Side-chain changes in a minibinder against a Yersinia response regulator

The surface covered by this binder is a patch of helices and neighbouring loops, where aliphatic side chains lie among histidines, lysines and aspartates. It belongs to a putative two-component response regulator from Yersinia, and the sequence shown may be a single domain of that protein. The binder is a helical miniprotein of 93 residues.

Target sequence: MNKSISALIIDQHPLIRHVVRGLIECKGGKVYETGEELESIKMASIYKPSIIVIDFVGYKNVQLNLIQKLMLMSPESKVLIYTSLTSIYYLKMCLGIGVRGYVYKKDDVINLDGAIDAVMSGYCCFPQLDLPVNA

Starting binder: MSEEKREELEAVVRYFARESTPEEREAGVRAVAGLVRRERARRLGIPPSEVTPEQFDFEKLSGDAAILARIVVRAFRAEGFDVRPSDLRAAAQ

The predicted pose of the binder on its target:
């Protein structure tokens, strides 16, 4: 069993990509990164990363089908969302298509760091879903 | 990290600072601060939640994350945003 992580980071925010890369490299992981939708699909197909860390919101013309395309191109990749979007509807939709985690950018990066570990260990990592508040 | 790579990164961060929203800048600052805390915790052999402000003085640290943090502060200031080292320490909680 190989302990190393191979990751594809998909985010239009260059500082976020740099930070996530740092987290993964500190774990001994190899990192591929892109800010571009078409490139991300190609890279997932070629490199077949063990984990994909993605913010889908930055791709205005892409709903959740980018995530589904990535999962099709690399079925073995575990998908972890890292986004500023706190909508419960998107969280539930992502959960339904089989992502392994959903982490908010507004939270401390420790949450993302821990979510990467959990997902790579075979667990899921989502915000608490006990708030069906009809506000 | 070489001086050339630092200059390139600073230029990228300055461009980002000009083109980003306040929310994007805040997310970036928070993420960088968290990375520095994680790196420091690893070197100290403690959980990141146990890193104190005294242990989290990125201005004196030599790791890649600390270098990035200093670059971010300098680049944001060069573009007129009031970001101080203390803001990154506070953002790391």
């Amino acid at each position: 069993m190989n302990k190393s992580i191979s990751a594809l980071i998909i985010d239009q925010h260059p500082l976020i990509r740099h930070v996530v890369r740092g987290l993964i490299e500190c774990k001994g992981g190899k990192v591929y990164e892109t800010g571009e939708e078409l490139e991300s699909i190609k890279m997932a197909s070629i490199y077949k990363p063990s984990i994909i860390v993605i913010d889908f919101v930055g791709y205005k013309n892409v709903q959740l089908n980018l995530i589904q395309k990535l999962m099709l191109m690399s079925p073995e990749s575990k998908v972890l969302i890292y986004t500023s979007l706190t909508s419960i509807y998107y969280l539930k939709m992502c959960l339904g298509i089989g992502v392994r985690g959903y982490v908010y950018k507004k939270d401390d990066v420790i949450n993302l760091d821990g979510a990467i570990d959990a997902v790579m260990s075979g667990y899921c990592c989502f915000p608490q879903l006990d708030l069906p508040v009809n506000a | 990290m070489s001086e050339e790579k630092r200059e390139e990164l600073e230029a990228v961060v300055r461009y980002f600072a000009r083109e980003s929203t306040p929310e994007e800048r805040e997310a970036g600052v928070r993420a960088v601060a968290g990375l520095v805390r994680r790196e420091r915790a690893r070197r100290l052999g403690i959980p990141p939640s146990e890193v104190t402000p005294e242990q989290f003085d990125f201005e004196k640290l030599s790791g890649d994350a600390a270098i990035l943090a200093r670059i971010v502060v300098r680049a944001f200031r060069a573009e007129g945003f009031d970001v101080r080292p203390s803001d990154l320490r506070a953002a790391a909680q």

All structures and binding effects described here are computed, not measured. Each round makes a mutation in the incumbent, the best binder so far, and compares the variant with it.

1. The mutation p.Arg30Glu, in helix 2, lowers predicted affinity. In the starting binder, Arg30 lies against target Lys106 and hydrogen-bonds to its backbone. Glutamate is shorter and cannot donate such a bond, which may explain why the variant has no reliable placement on the target. The starting design remains the incumbent.

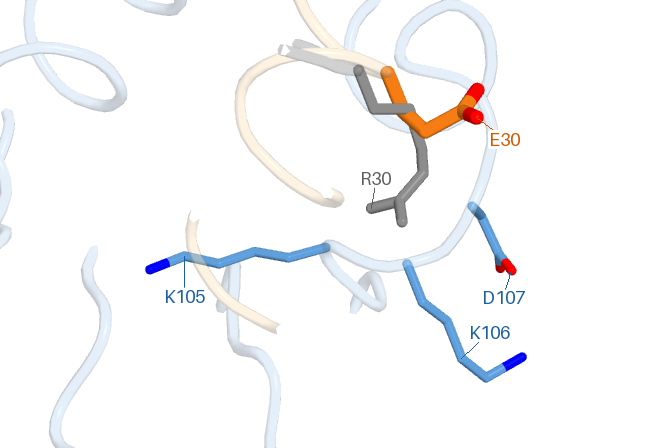
Close-up of p.Arg30Glu, with the old side chain in gray, the new one in orange, and target Lys105, Lys106 and Asp107 in blue. Only one of the repeated predictions is pictured each time, with dashes for its possible hydrogen bonds; the text follows the consensus of the predictions, so the two can differ.

2. With p.Glu24His, near the start of helix 2, the design is less likely to bind, by the model. Glu24 makes a backbone hydrogen bond with target His13, whereas the variant's contacts are uncertain. A backbone bond does not directly explain a side-chain preference, although the lost negative charge could matter locally. Glutamate stays.

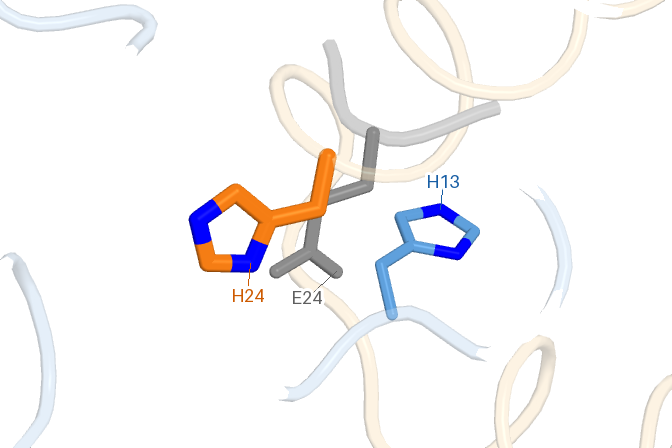
The p.Glu24His mutation beside target His13.

3. Predicted affinity is lower for p.Arg30Tyr, and arginine is retained. The contact with target Lys106 gives way to a poorly defined complex. Tyrosine can donate a hydrogen bond, so this result and round 1 together suggest that the site also depends on arginine's flexible reach or positive charge.

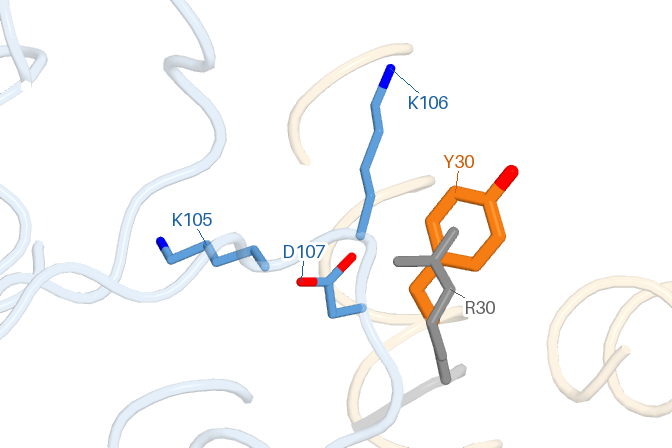
The p.Arg30Tyr mutation with target Lys105, Lys106 and Asp107.

4. In helix 1, p.Phe16Leu makes binding less likely, by the model, and is set aside. The Phe16 ring rests against target His13, Pro14 and Leu15; with leucine, no dependable arrangement emerges. Leucine is also hydrophobic, but it probably lacks the broad, flat face needed to cover this stretch.

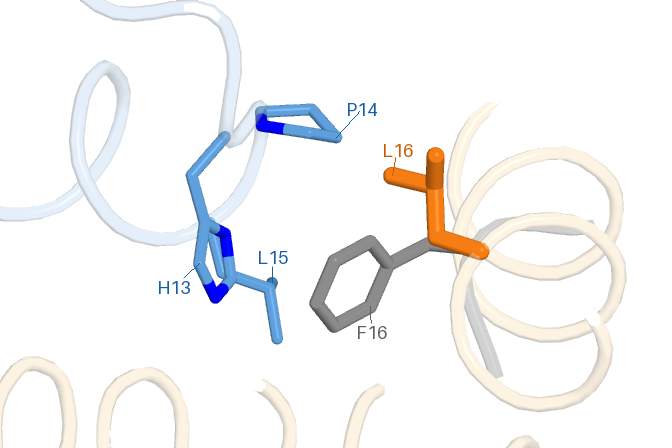
The p.Phe16Leu variant laid onto the earlier design's pose, with target His13, Pro14 and Leu15.

5. The helix 2 mutation p.Ala31Ile gives a much higher predicted affinity. Alanine reaches only target Val19, while isoleucine keeps that contact and adds Lys105 and Val109. The larger branched side chain plausibly fills hydrophobic space that a methyl group leaves empty. Helix 1 also gains contacts: binder Val12 with target Leu15, binder Tyr15 with target Pro14, and binder Phe16 with target Ile16. In exchange, binder Leu35, Arg38 and Arg42 lose their packing against target Leu23, Asp113 and Cys26, respectively. The variant becomes the incumbent.

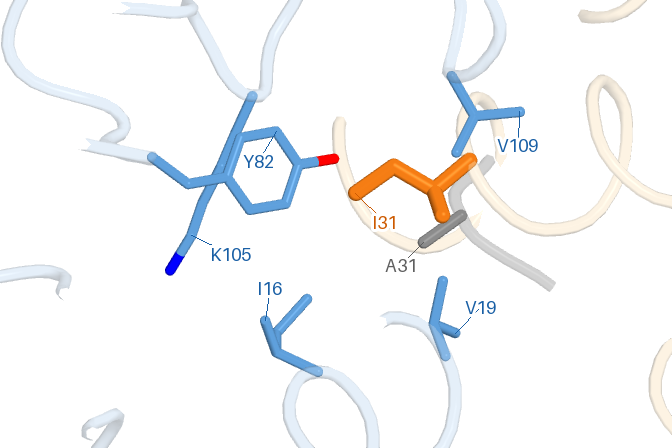
The p.Ala31Ile mutation among target Ile16, Val19, Tyr82, Lys105 and Val109.

6. By the model, the loop mutation p.Asp57Val leaves the design much less likely to bind. Asp57 has no consistent contact with the target, so contacts do not explain why the variant's placement becomes uncertain. Aspartate often stabilizes turns, and an effect on the binder's own fold is possible. Asp57 is kept.

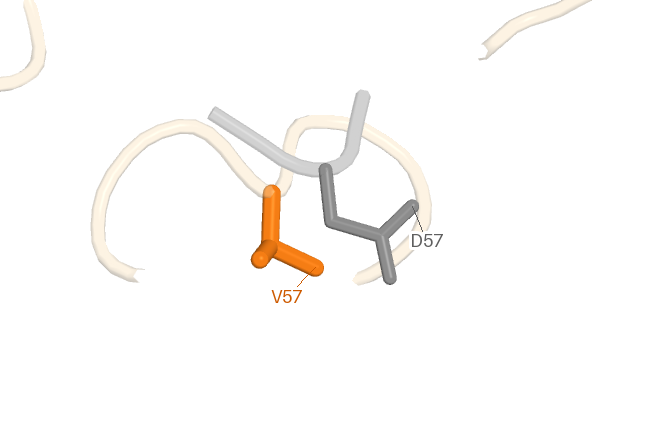
The p.Asp57Val mutation, with no target residue close enough to be drawn.

7. Predicted affinity is much lower after p.Leu9Ala, in helix 1. Leu9 leans on target His18, and the alanine variant cannot be positioned with confidence. A methyl group is probably too short to reach the histidine ring. The incumbent is unchanged.

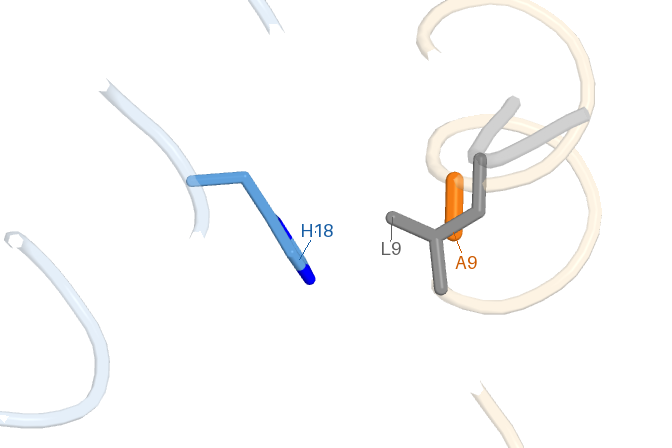
The p.Leu9Ala mutation next to target His18.

8. The charge reversal p.Glu24Lys makes the design far less likely to bind, by the model, and is discarded. The incumbent's Glu24 hydrogen-bonds to target His13, but no trustworthy contacts can be assigned to lysine. Its positively charged amino group cannot accept a hydrogen bond and may suit this polar site less well than a carboxylate.

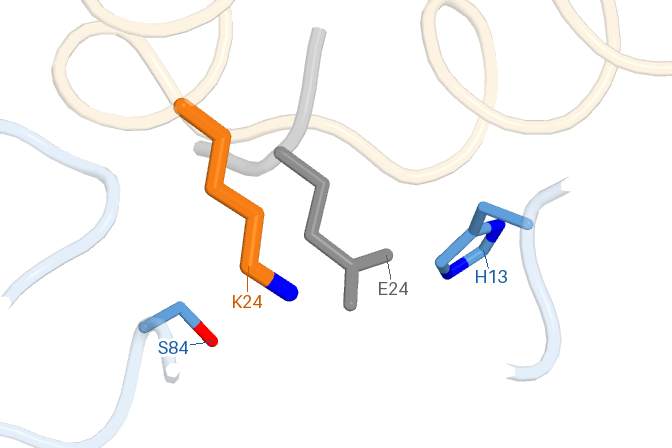
The p.Glu24Lys mutation with target His13 and Ser84.

9. For p.Leu9Tyr, predicted affinity is much lower. Leucine's packing against target His18 is replaced by an uncertain interface. Since alanine also fares poorly, fit seems to count for more than bulk, and a rigid phenol may be too large for the space. Leucine remains.

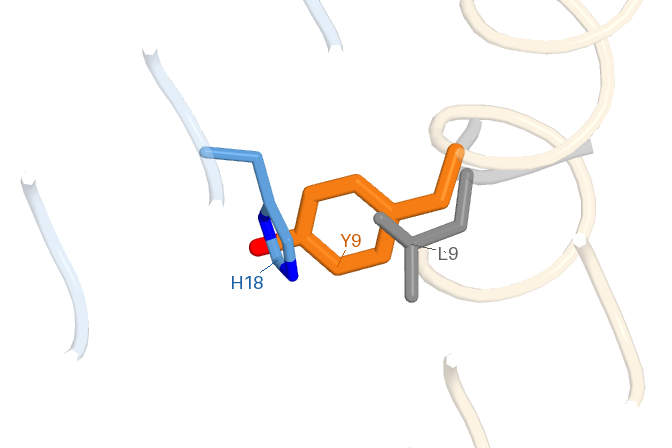
The p.Leu9Tyr variant laid onto the earlier design's pose, beside target His18.

10. A binder carrying the loop mutation p.Pro48Leu is much less likely to bind, by the model. Proline and leucine both merely graze target Ile110, so the contacts leave the difference unexplained. Proline restricts backbone rotation and may help hold the loop in shape. The incumbent keeps it.

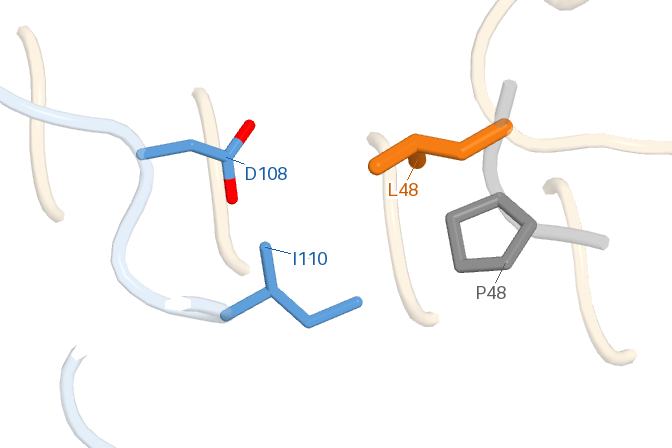
The p.Pro48Leu mutation near target Asp108 and Ile110.

11. Introducing p.Leu9Phe sharply lowers predicted affinity, and the incumbent stands. Where leucine meets target His18, phenylalanine yields no well-defined complex. This ring lacks tyrosine's hydroxyl, so aromatic size or shape is a likelier cause of the loss in round 9 than polarity.

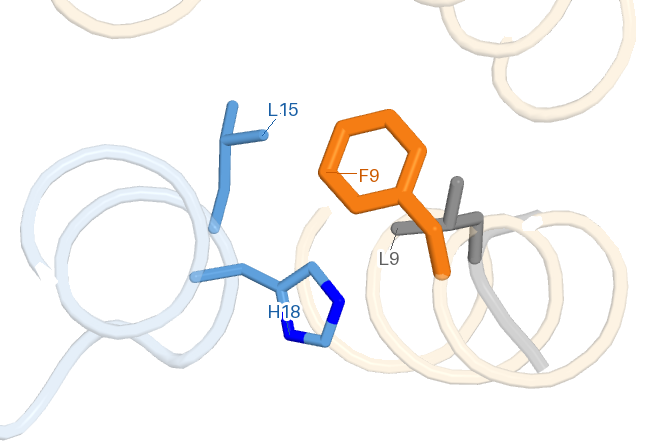
The p.Leu9Phe mutation with target Leu15 and His18.

12. The model rates p.Glu24Tyr as much less likely to bind. Glutamate's hydrogen bond to target His13 has no reliable counterpart in the variant, whose position is unresolved. Like histidine and lysine, tyrosine removes a negative charge and adds bulk, and either change could be responsible. The mutation is not carried forward.

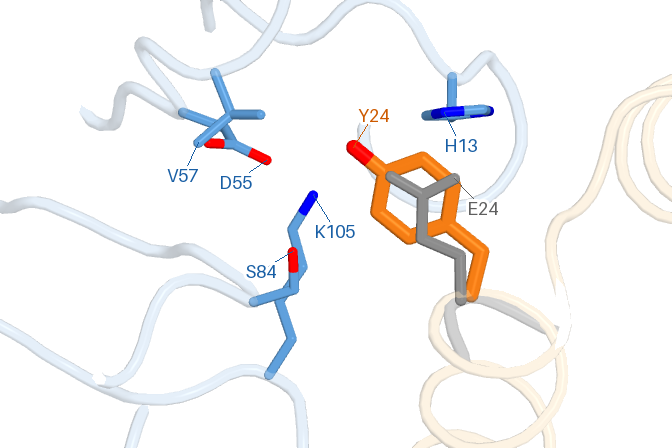
The p.Glu24Tyr mutation among target His13, Asp55, Val57, Ser84 and Lys105.

13. With p.Phe16Tyr, predicted affinity is higher. Both rings lie against target His13, Leu15 and Ile16, so no new contact accounts for the gain. Tyrosine preserves the aromatic face that leucine lacks, and its hydroxyl may be comfortable at a partly solvated edge. Tyr16 joins Ile31 in the incumbent.

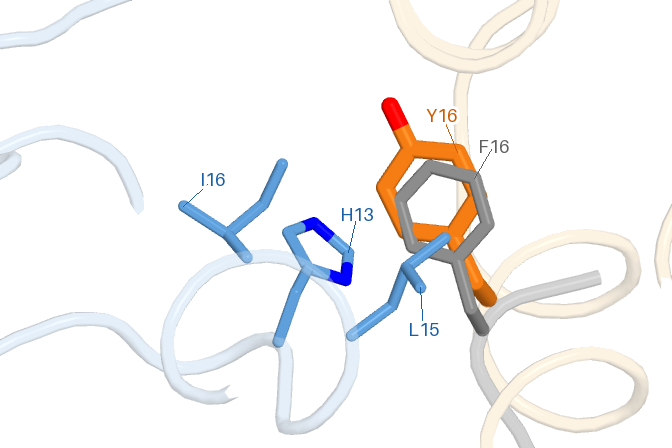
The p.Phe16Tyr mutation against target His13, Leu15 and Ile16.

14. In the loop between helices 1 and 2, p.Ser20Tyr makes binding much less likely, by the model. Ser20 only brushes target His13, and the variant has no convincing bound position. So slight a contact explains little, but a large ring might crowd the interface or disturb the turn into helix 2. Serine is retained.

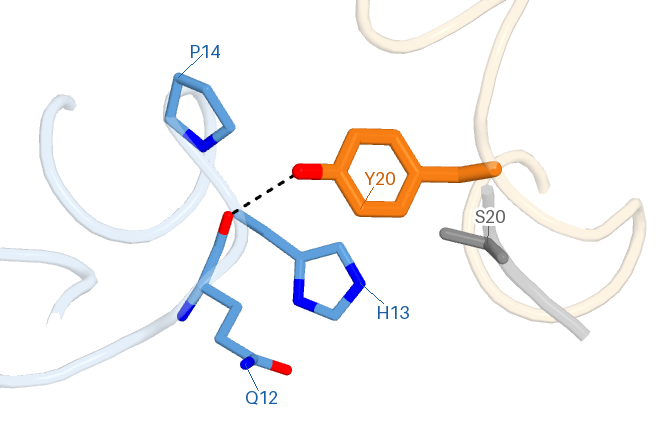
The p.Ser20Tyr mutation near target Gln12, His13 and Pro14.

15. In helix 1, p.Val12Ile makes the design more likely to bind, by the model. Valine touches target Pro14 and Leu15; isoleucine holds both and extends to His18. The added carbon appears to enlarge the nonpolar contact while preserving the branched shape. Elsewhere, binder Pro48 now settles against target Ile110. The new incumbent carries Ile12, Tyr16 and Ile31.

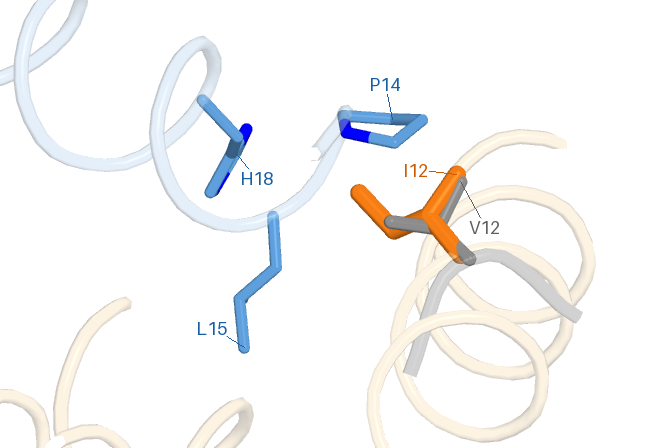
The p.Val12Ile mutation with target Pro14, Leu15 and His18.

16. Applied to this incumbent, p.Leu9Tyr again gives a much lower predicted affinity. Leu9 still contacts target His18, and tyrosine again leaves the binding geometry in doubt. Having binder Ile12 on the same histidine apparently does not make leucine replaceable, and it stays.

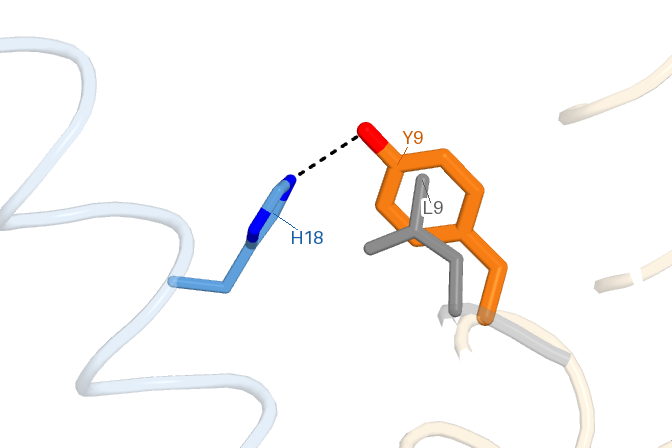
The p.Leu9Tyr mutation beside target His18.

17. Predicted affinity falls far below the incumbent's when p.Glu24His is repeated. Glu24 now makes only glancing contact with target His13 and Ser84, yet the histidine variant cannot be placed reliably. These contacts hardly explain the loss. Glutamate may contribute through longer-range electrostatics or by stabilizing the amino-terminal end of its helix, and it is kept.

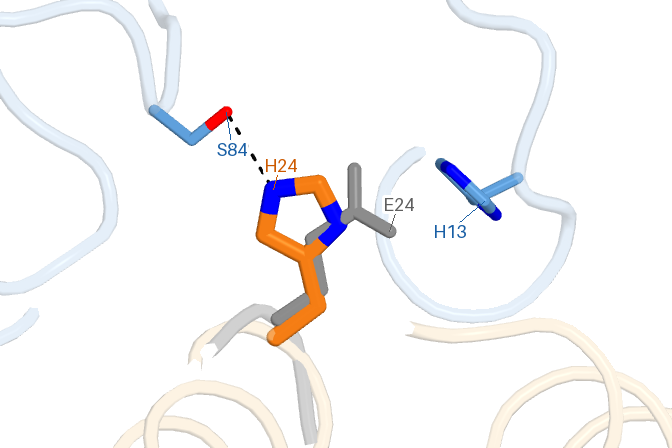
The p.Glu24His mutation with target His13 and Ser84.

18. The helix 1 variant p.Val13Phe is much less likely to bind, by the model, and is dropped. Val13 just reaches target Leu15, while phenylalanine leaves the complex ill defined. Light contact need not mean spare room: the ring may collide with the target or with the binder's own helices.

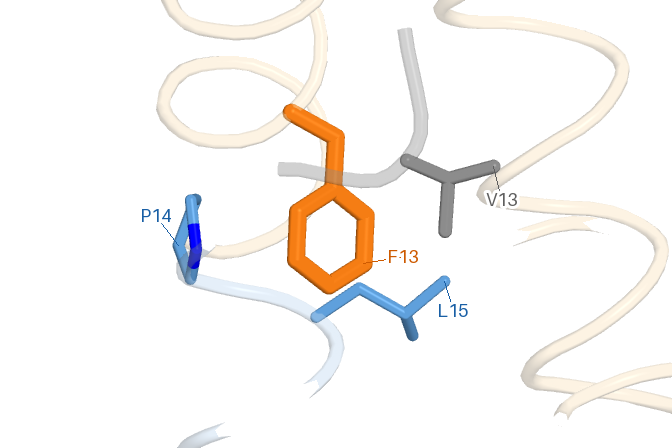
The p.Val13Phe mutation near target Pro14 and Leu15.

19. With p.Ile31Trp, predicted affinity is much lower. Ile31 sits against target Val19 and Val109, and no credible fit emerges for tryptophan. Taken with round 5, this suggests a space of limited size, which alanine underfills and an indole overfills. Isoleucine remains.

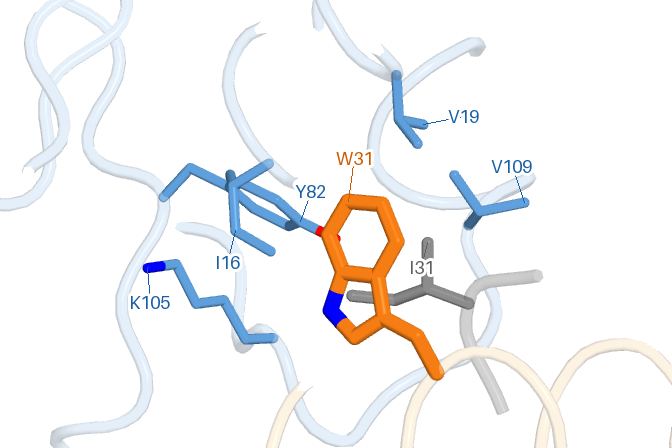
The p.Ile31Trp mutation among target Ile16, Val19, Tyr82, Lys105 and Val109.

The best design overall is the incumbent from round 15, p.Val12Ile/p.Phe16Tyr/p.Ala31Ile. Its predicted affinity is much higher than that of the starting binder, and its interface is modelled with confidence.

Final binder: MSEEKREELEAIVRYYARESTPEEREAGVRIVAGLVRRERARRLGIPPSEVTPEQFDFEKLSGDAAILARIVVRAFRAEGFDVRPSDLRAAAQ

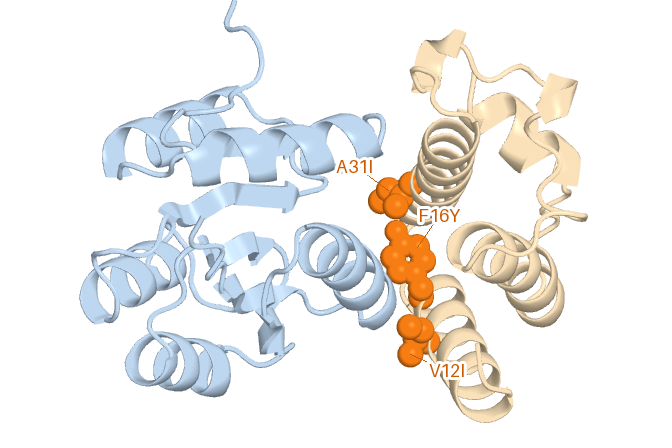
The whole final complex, with the target in pale blue, the binder in pale orange, and the side chains of p.Val12Ile/p.Phe16Tyr/p.Ala31Ile as orange spheres.

Against this target, the predictions favor closely fitted hydrophobic side chains with a charged border. Binder position 31 gives the largest gain, with a medium-sized aliphatic residue, isoleucine, against target Val19 and Val109. Along helix 1, they favor leucine at position 9 for target His18, isoleucine at 12 for target Pro14, Leu15 and His18, and an aromatic ring at 16, preferably tyrosine, for target His13, Leu15 and Ile16. Binder Tyr15, Ala27, Leu35 and Leu68 add further packing, although no round tests them.

At the border, the model prefers arginine at binder position 30, hydrogen-bonded to the backbone of target Lys106. Binder Arg37 and Arg38, also untested, form salt bridges with target Asp108 and Asp113, respectively. The predictions disfavor aromatic bulk at binder positions 9, 13, 20 and 31, and smaller side chains at 9, 16 and 31. They also favor keeping binder Glu24, Pro48 and Asp57, where the replacements tried are costly even when direct contact with the target is slight or absent.